# Binder substitutions against an imm11 family protein from Photobacterium

Target, the imm11 family protein: MKFYQLKSDFIRGEASFSFDSKYKNILDKSDLSIKLYFDKPLINVREVYRQRNMSDVLKAIDLIPHQRLVNTFIDNFISGVQFIPVVVDVDGKLHHNYFYMNVFPTYSLLDVVKSQASSYSDYFETYGFIMDMVFDANKINEVDIKYDVFRVKEFSSSIVINEKVKRIIEDNNITGVVASPVEII

Starting minibinder: MAWTEKQKREAIAEAKKKFEDKGGTNLTVTHPDPDDETNTMTVTSAPPDPDAPNYTQTVKPPK

This is the structural model for those sequences.
């Protein structure tokens, strides 16, 4: 069984975005593996640095996929994600075809030592940095992973995908993200 | 109470048509949660009025 860490692509020229401050408290709690509730479809996301490239997946606190990614996940029955409509503001031009990607399942799988985890936060009860993601084979054997997309408890800012999701992203040429292999030891 | 892929597609298509007929856009689906005993699928769409609540339908597997 193969897993991959889904990361924002570091392509030169990619725009950086931030959320409207009124949504920060709600979005911060998404790292606690809970589903989110919004009465309205609009969460304002603003471009922080002027760039012209609009990838299929944008980066703010978390990933902000375009409807194109959302449609591929719907069509392939991908579990573990909730897509919440956002409004992306680029120099006054509003884009209504992007979503906040909330990944709500969480599993304890990380080998903390081999991943070289550091910057532990007592408040969030998770590490702030890893070198390369390594799963503990014993932890994996004790867990029944049921979701296609999930977070790792020991590094909860992470997004992990299975082979099915990796293939879908690659086959559809989804831009703005890369999938880095996770080692299991 | 397990969903087949055909049942999922039919439920999504039905909800999509219903919401599009009301001017809905930005369709998204939360597929059934394997850990949730209700085994429900949620289909959501943005209304034409941005101040109105989302169109939402929660569907149980056929049985």
């Amino acid at each position: 069984m193969k897993f991959y860490q889904l990361k924002s692509d570091f392509i030169r020229g990619e725009a950086s975005f931030s959320f409207d401050s009124k949504y920060k408290n709600i979005l911060d709690k998404s790292d606690l593996s809970i589903k989110l509730y919004f009465d309205k479809p609009l969460i304002n996301v603003r471009e922080v640095y002027r760039q012209r490239n609009m990838s299929d997946v944008l980066k703010a606190i978390d990933l902000i996929p375009h409807q194109r990614l959302v449609n591929t996940f719907i069509d392939n029955f991908i579990s573990g994600v909730q897509f919440i409509p956002v409004v992306v503001d680029v120099d006054g031009k509003l884009h209504h075809n992007y979503f906040y990607m909330n990944v709500f399942p969480t599993y304890s799988l990380l080998d903390v030592v081999k991943s070289q985890a550091s910057s532990y936060s007592d408040y969030f009860e998770t590490y702030g940095f890893i070198m390369d993601m390594v799963f503990d084979a014993n932890k994996i054997n004790e867990v029944d992973i049921k979701y296609d997309v999930f977070r790792v408890k020991e590094f909860s800012s992470s997004i992990v995908i299975n082979e099915k999701v990796k293939r879908i992203i690659e086959d559809n040429n989804i831009t703005g993200v890369v999938a880095s292999p996770v080692e299991i030891i | 109470m397990a969903w087949t892929e055909k049942q999922k597609r039919e439920a999504i298509a039905e909800a999509k048509k219903k919401f599009e007929d009301k001017g809905g856009t930005n369709l998204t689906v939360t597929h059934p949660d394997p850990d949730d005993e209700t085994n429900t699928m949620t289909v959501t769409s943005a209304p034409p009025d941005p101040d109105a609540p989302n169109y939402t339908q929660t569907v149980k597997p056929p049985k």

Every structure here is modelled, and every gain, loss or lack of effect is computed rather than measured.

## The binder's first strand and neighboring loops

Trial 1. What follows from changing the binder's histidine 31 to asparagine and asparagine 54 to serine?

Result: The pair ranks lower than the starting design. His31 hydrogen-bonds to the backbone of target Ile74 and rests against Ile74 and Phe77, while Asn54 only grazes target residues 38–41. Losing the ring may matter, but the variant cannot be placed reliably, and neither substitution is isolated.

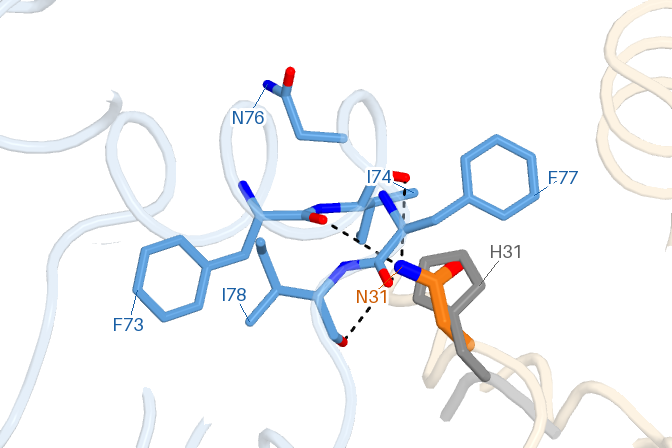
Histidine 31 to asparagine near target Ile74 and Phe77, with the old side chain gray, the new one orange and target residues blue. The close-ups each come from a single predicted structure, whose polar contacts are dashed; the description keeps to bonds found in a majority of the models.

Trial 2. Does the binder's first strand benefit from threonine 28 to isoleucine?

Result: Predicted affinity decreases. Thr28 lies against target Phe83 and Phe99, which might seem to invite a hydrophobic residue. Added bulk or the lost hydroxyl may explain the decline, though the new pose is too uncertain to tell.

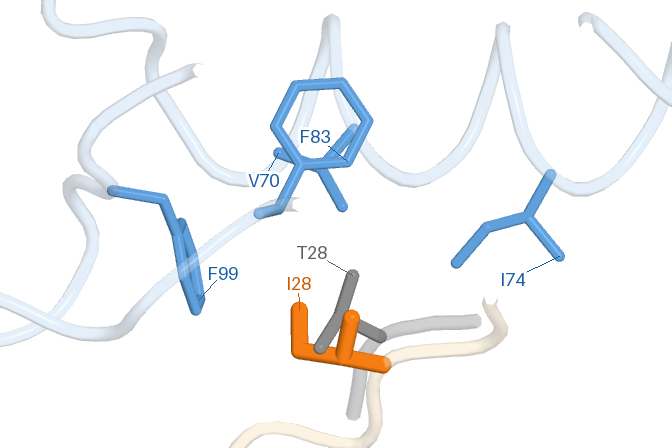
Threonine 28 to isoleucine beside target Phe83 and Phe99.

Trial 3. How do leucine 27 to proline and aspartate 33 to glutamate fare in the binder's loops?

Result: Together they are computed to be unfavorable. Leu27 makes a backbone hydrogen bond to target Gln67, and Asp33 pairs with target Lys35 and hydrogen-bonds to Tyr147. Proline restricts the backbone and glutamate displaces the charge, but without a dependable pose neither can be singled out.

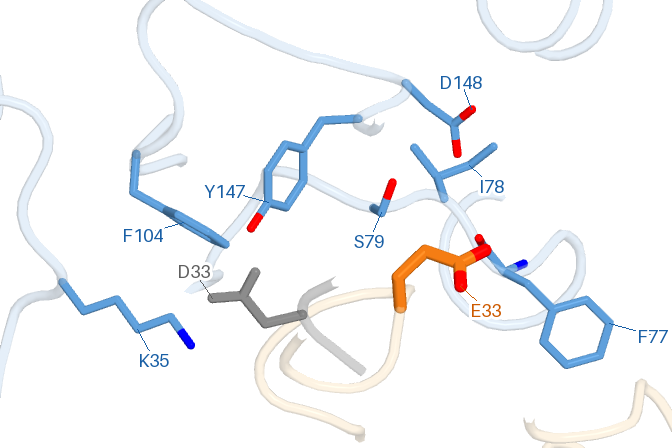
Aspartate 33 to glutamate, laid onto the earlier design's pose, near target Lys35 and Tyr147.

Trial 4. What about binder leucine 27 to histidine alone?

Result: It ranks far higher and becomes the running best. The backbone bond to target Gln67 persists. Elsewhere, binder Arg9 gains a hydrogen bond to the backbone of target Asp75, while binder Asp33 meets Phe104 and loses its bond to Tyr147. Histidine adds no contact itself, so its effect may be indirect.

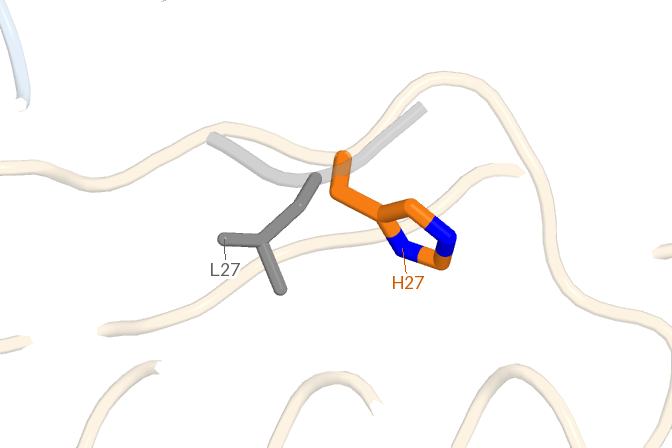
Leucine 27 to histidine, with no target residue near enough to draw.

## The first helix, strand and outlying loops

Trial 5. Can the binder's first helix take arginine 9 to lysine?

Result: The substitution is predicted to diminish binding. Arginine bonds to the backbone of target Asp75 and leans on Phe77, whereas lysine only brushes Phe77. Charge is conserved, so arginine's reach and flat, hydrogen-bonding tip probably matter.

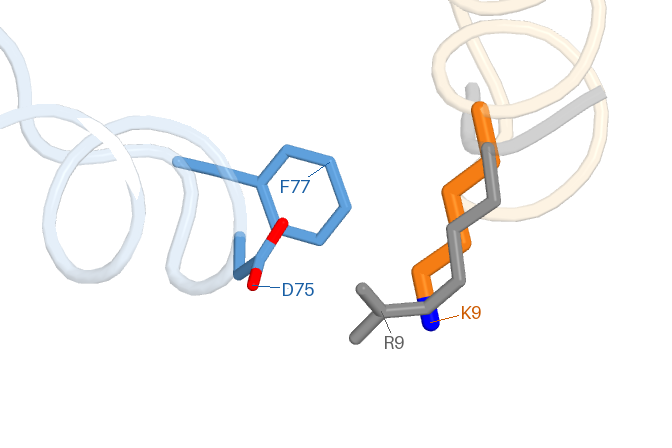
Arginine 9 to lysine beside target Asp75 and Phe77.

Trial 6. What comes of binder threonine 28 to serine with aspartate 33 to proline?

Result: Predicted affinity increases, and both are carried forward. Ser28 leaves target Phe99 but hydrogen-bonds to the backbone of Phe83, perhaps approaching more easily without threonine's methyl. Pro33 trades target Phe104 for Lys146 and keeps Tyr147, while binder Pro34 loses its packing on Lys146 and Tyr147. The pose also shifts, bringing binder Asn26, Thr30 and His31 to target Gln67, Phe104 and Ile78, respectively. Neither substitution can claim the gain alone.

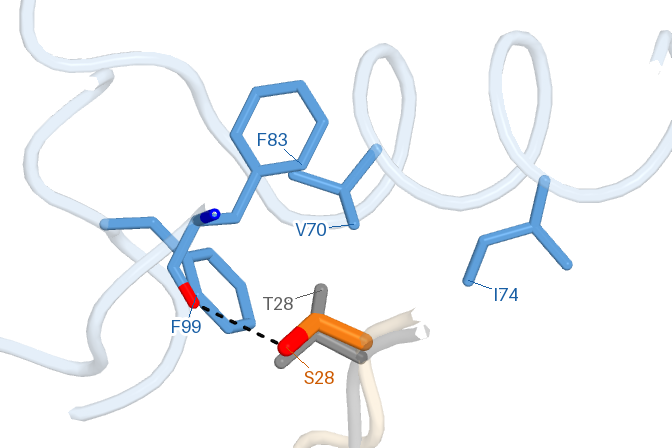
Threonine 28 to serine near target Phe83 and Phe99.

Trial 7. Do binder threonine 40 to aspartate and proline 50 to methionine make a difference?

Result: The pair is predicted to be harmless, without improving on the running best. Neither old loop residue touches the target steadily, nor does Asp40. Met50 reaches target Val87, but the added contact brings no net benefit.

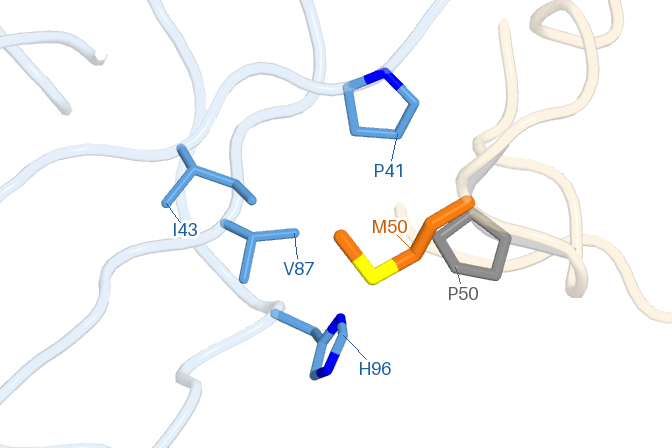
Proline 50 to methionine near target Pro41 and Val87.

Trial 8. How does the binder respond to valine 29 to alanine with histidine 31 to phenylalanine?

Result: It ranks higher and becomes the running best. Ala29, in the strand, still touches target Ile74. Phe31 keeps Ile74 and Phe77, though here it loses histidine's backbone bond and Ile78 contact. A nonpolar ring plausibly suits this hydrophobic patch, but its share is not isolated.

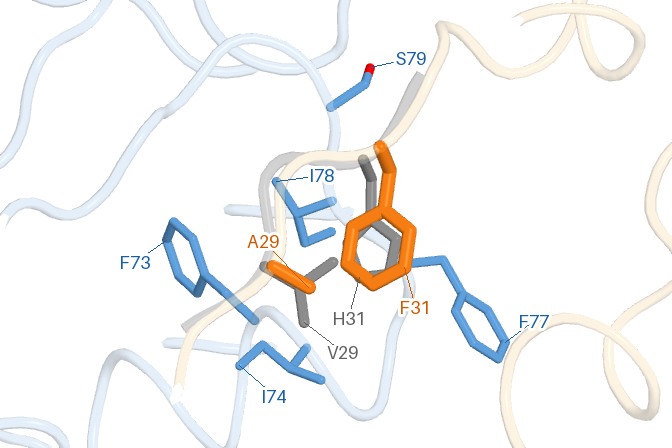
Histidine 31 to phenylalanine and valine 29 to alanine near target Ile74 and Phe77.

## The loop facing target Gln67

Trial 9. What is the effect of binder phenylalanine 19 to leucine with histidine 27 to valine?

Result: Predicted affinity decreases sharply. Helix position 19 has no lasting target contact in either form, and Val27 retains the backbone bond to target Gln67. Binder Ile12 gains target Ile74 and Phe77, while binder Pro53 loses Asp39. These contacts do not explain so large a drop; Phe19 might support the binder's own fold.

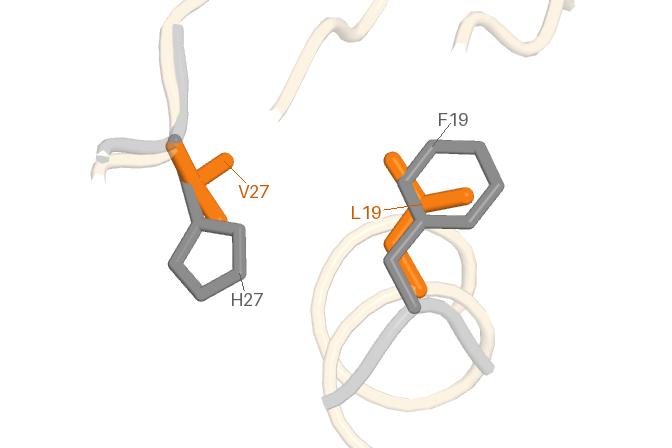
Histidine 27 to valine and phenylalanine 19 to leucine, with no target residue near enough to draw.

Trial 10. What if binder histidine 27 to valine accompanies lysine 8 to methionine?

Result: This combination ranks lower. Met8, in the helix, rests on target Phe77 as lysine does, and the backbone bond to Gln67 survives. Binder Phe31 gains target Ser79 and binder Pro53 loses Asp39, offering no clear cause.

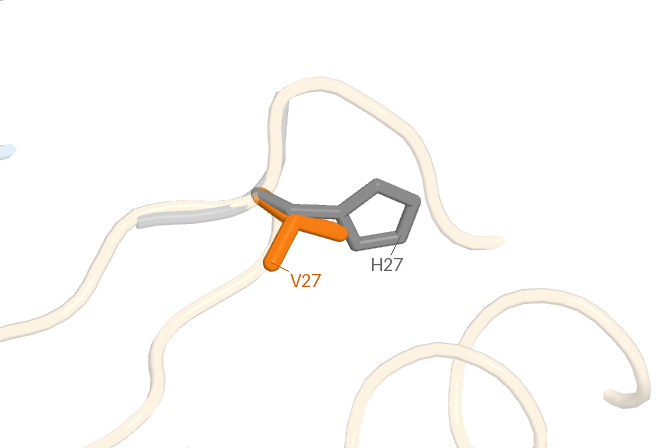
Histidine 27 to valine, with no target residue in drawing range.

Trial 11. How does binder histidine 27 to valine do by itself?

Result: It is predicted to be harmful, although the bond to target Gln67 remains and binder Ile12 gains target Ile74. Valine's branching may alter the loop's preferred shape, which the contacts would not reveal.

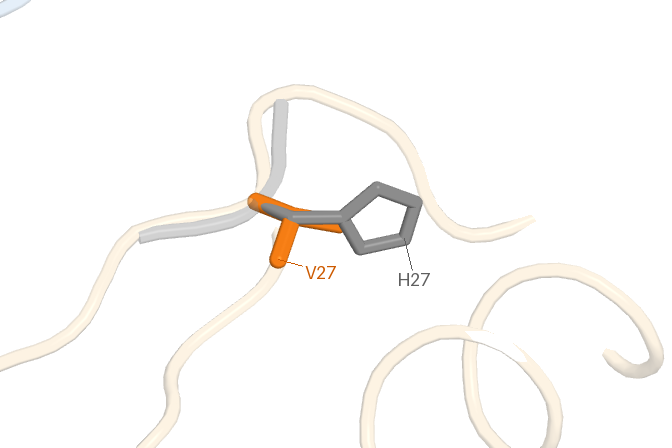
Histidine 27 to valine, shown without target residues because none is close.

Trial 12. What happens with binder asparagine 26 to glutamine and methionine 41 to isoleucine?

Result: The pair is predicted to boost binding and joins the running best. Asn26 bonds to the backbone of target His96 and touches Phe99. The longer Gln26 bonds to the backbones of Val86, His96 and Tyr98 and nestles against Pro85, His96 and Phe99. Position 41, in the second strand, makes no steady target contact either way. Glutamine is therefore the likelier contributor, though it is not tested alone.

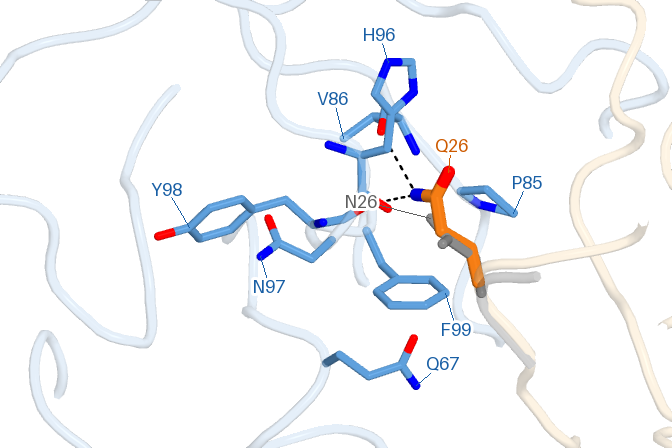
Asparagine 26 to glutamine among target Pro85, Val86, His96, Tyr98 and Phe99.

## Contacts around target Ile74, Phe77 and Phe83

Trial 13. How do binder alanine 29 to valine and proline 50 to lysine compare with the running best?

Result: They rank about level and are not kept. Either residue at 29 touches target Ile74, and either at 50 merely skims Pro41. This hints that Phe31 matters more than Ala29 in trial 8.

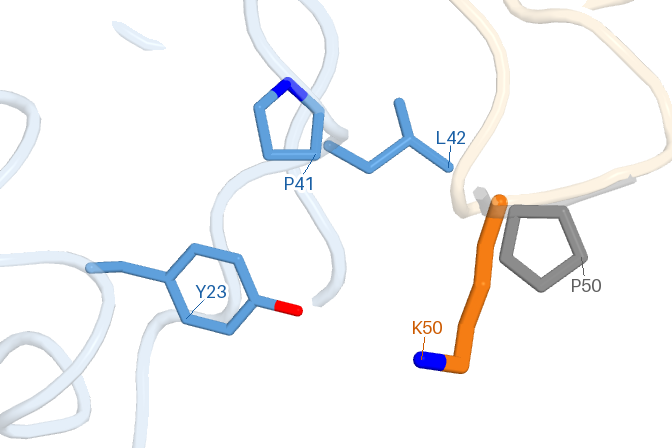
Proline 50 to lysine near target Pro41.

Trial 14. What do binder glutamate 5 to glutamine and serine 28 to aspartate achieve?

Result: They are computed to be neutral, so the running best stands. Helix position 5 stays against target Phe77. Asp28 preserves the hydrogen bond to the backbone of Phe83 and also packs against that residue, suggesting that another short polar side chain can serve.

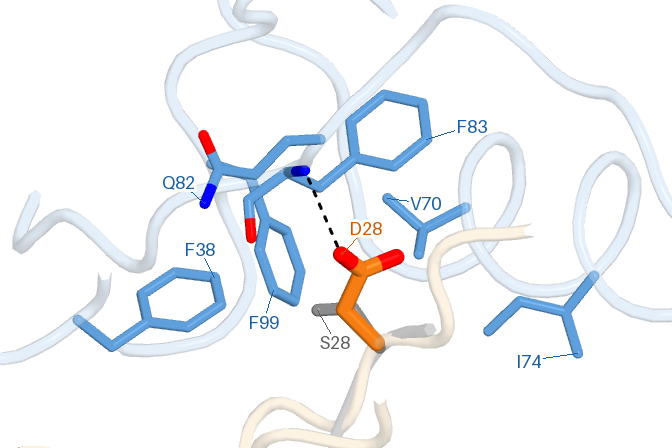
Serine 28 to aspartate near target Gln82, Phe83 and Phe99.

Trial 15. With Gln26 and Ile41 in the binder, how does histidine 27 to valine fare?

Result: Predicted affinity is about unchanged, and histidine stays. The backbone bond to target Gln67 holds, while binder Ala29 loses target Ile74. Valine's cost appears to depend on context; perhaps Gln26 now steadies the loop.

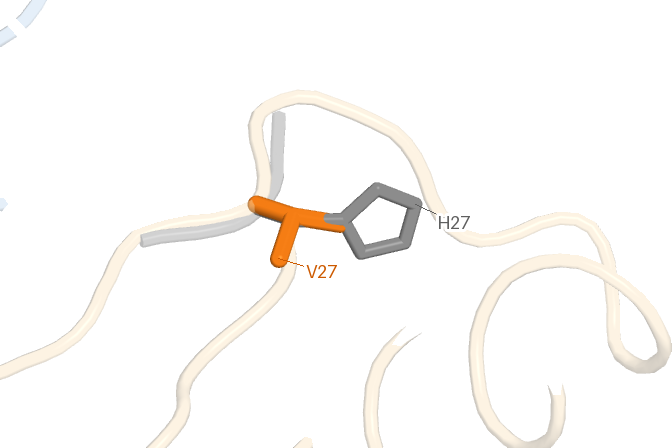
Histidine 27 to valine, with no target residue close enough to appear.

Trial 16. What does binder lysine 8 to methionine do alone?

Result: It ranks lower. Both side chains touch target Phe77, and the variant even adds contacts with target Phe83, Pro85 and His96 elsewhere. The contacts leave the loss unexplained, though lysine's charge may favor the aromatic ring or the binder's own helix.

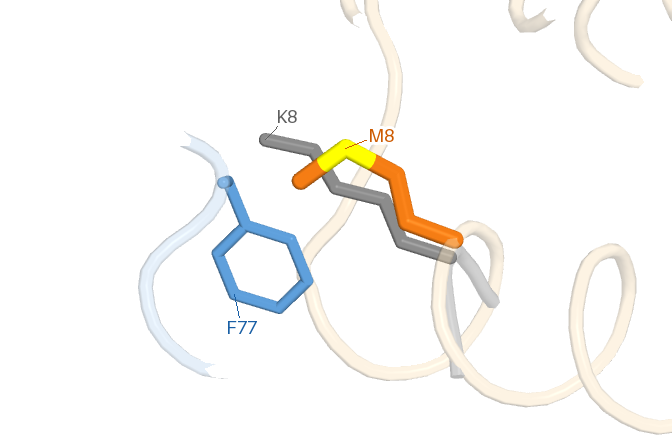
Lysine 8 to methionine beside target Phe77.

Trial 17. Where do binder serine 28 to isoleucine and proline 34 to histidine lead?

Result: They rank far lower. Ile28 touches target Phe83 and Phe99 but forfeits the hydrogen bond to Phe83, and binder His27 loses its bond to Gln67. His34 bonds to target Lys146 and Asp148, which proline only grazes. Trial 2 makes isoleucine the likelier cause, although histidine may contribute.

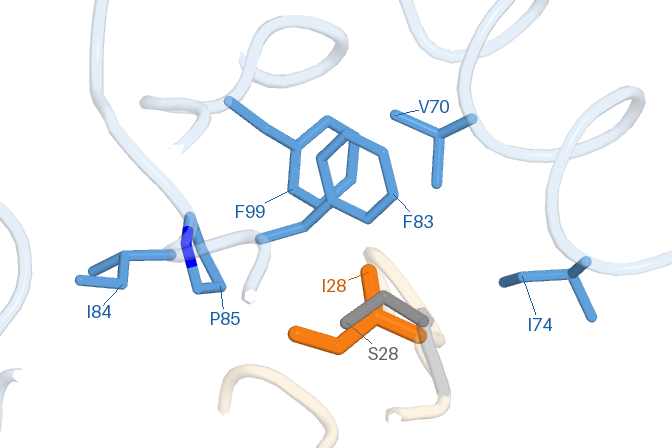
Serine 28 to isoleucine near target Phe83 and Phe99.

Trial 18. Does binder glutamate 5 to aspartate matter?

Result: It ranks about the same and is not adopted. The shorter side chain still reaches target Phe77, although binder Arg9 loses its bond to Asp75. That bond alone may therefore not explain arginine's advantage in trial 5.

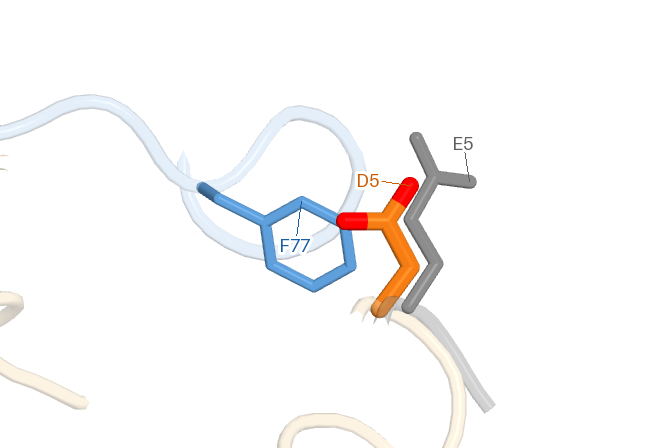
Glutamate 5 to aspartate beside target Phe77.

## The whole interface

The best design combines the substitutions from trials 4, 6, 8 and 12. It ranks far higher than the start, and its interface is predicted with confidence.

Final minibinder: MAWTEKQKREAIAEAKKKFEDKGGTQHSATFPPPDDETNTITVTSAPPDPDAPNYTQTVKPPK

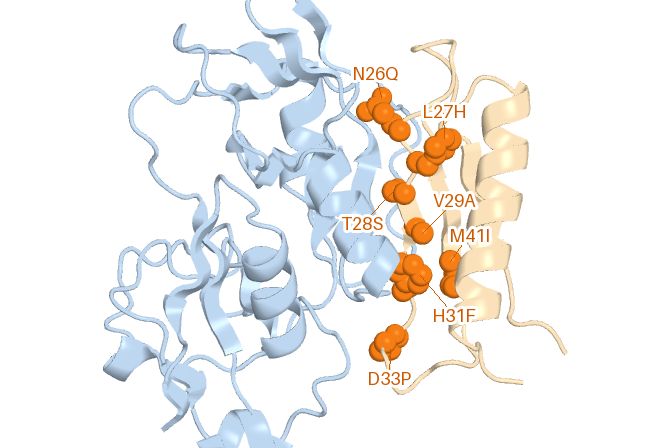
The final complex, with the target pale blue, the binder pale orange and side chains that differ from the start as orange spheres.

The predictions favor a binder anchored by residues 26–31. Position 26 suits glutamine, whose amide reaches the target backbone around Val86, His96 and Tyr98. Position 27 bonds to target Gln67 through its backbone, with histidine preferred over leucine and valine at best equal. Position 28 suits a short polar side chain, serine or aspartate, that bonds to the backbone of target Phe83.

On the target's hydrophobic patch of Ile74, Phe77 and Ile78, the predictions favor phenylalanine at binder position 31 beside alanine or valine at 29, with Lys8 and Arg9 flanking Phe77. Binder Pro33 fits against target Lys146 and Tyr147, while positions 5, 40 and 50 appear tolerant.

The predictions argue against isoleucine at 28, methionine at 8 and lysine at 9 and, less certainly because they are tested only in pairs, proline at 27, asparagine at 31 and leucine at 19.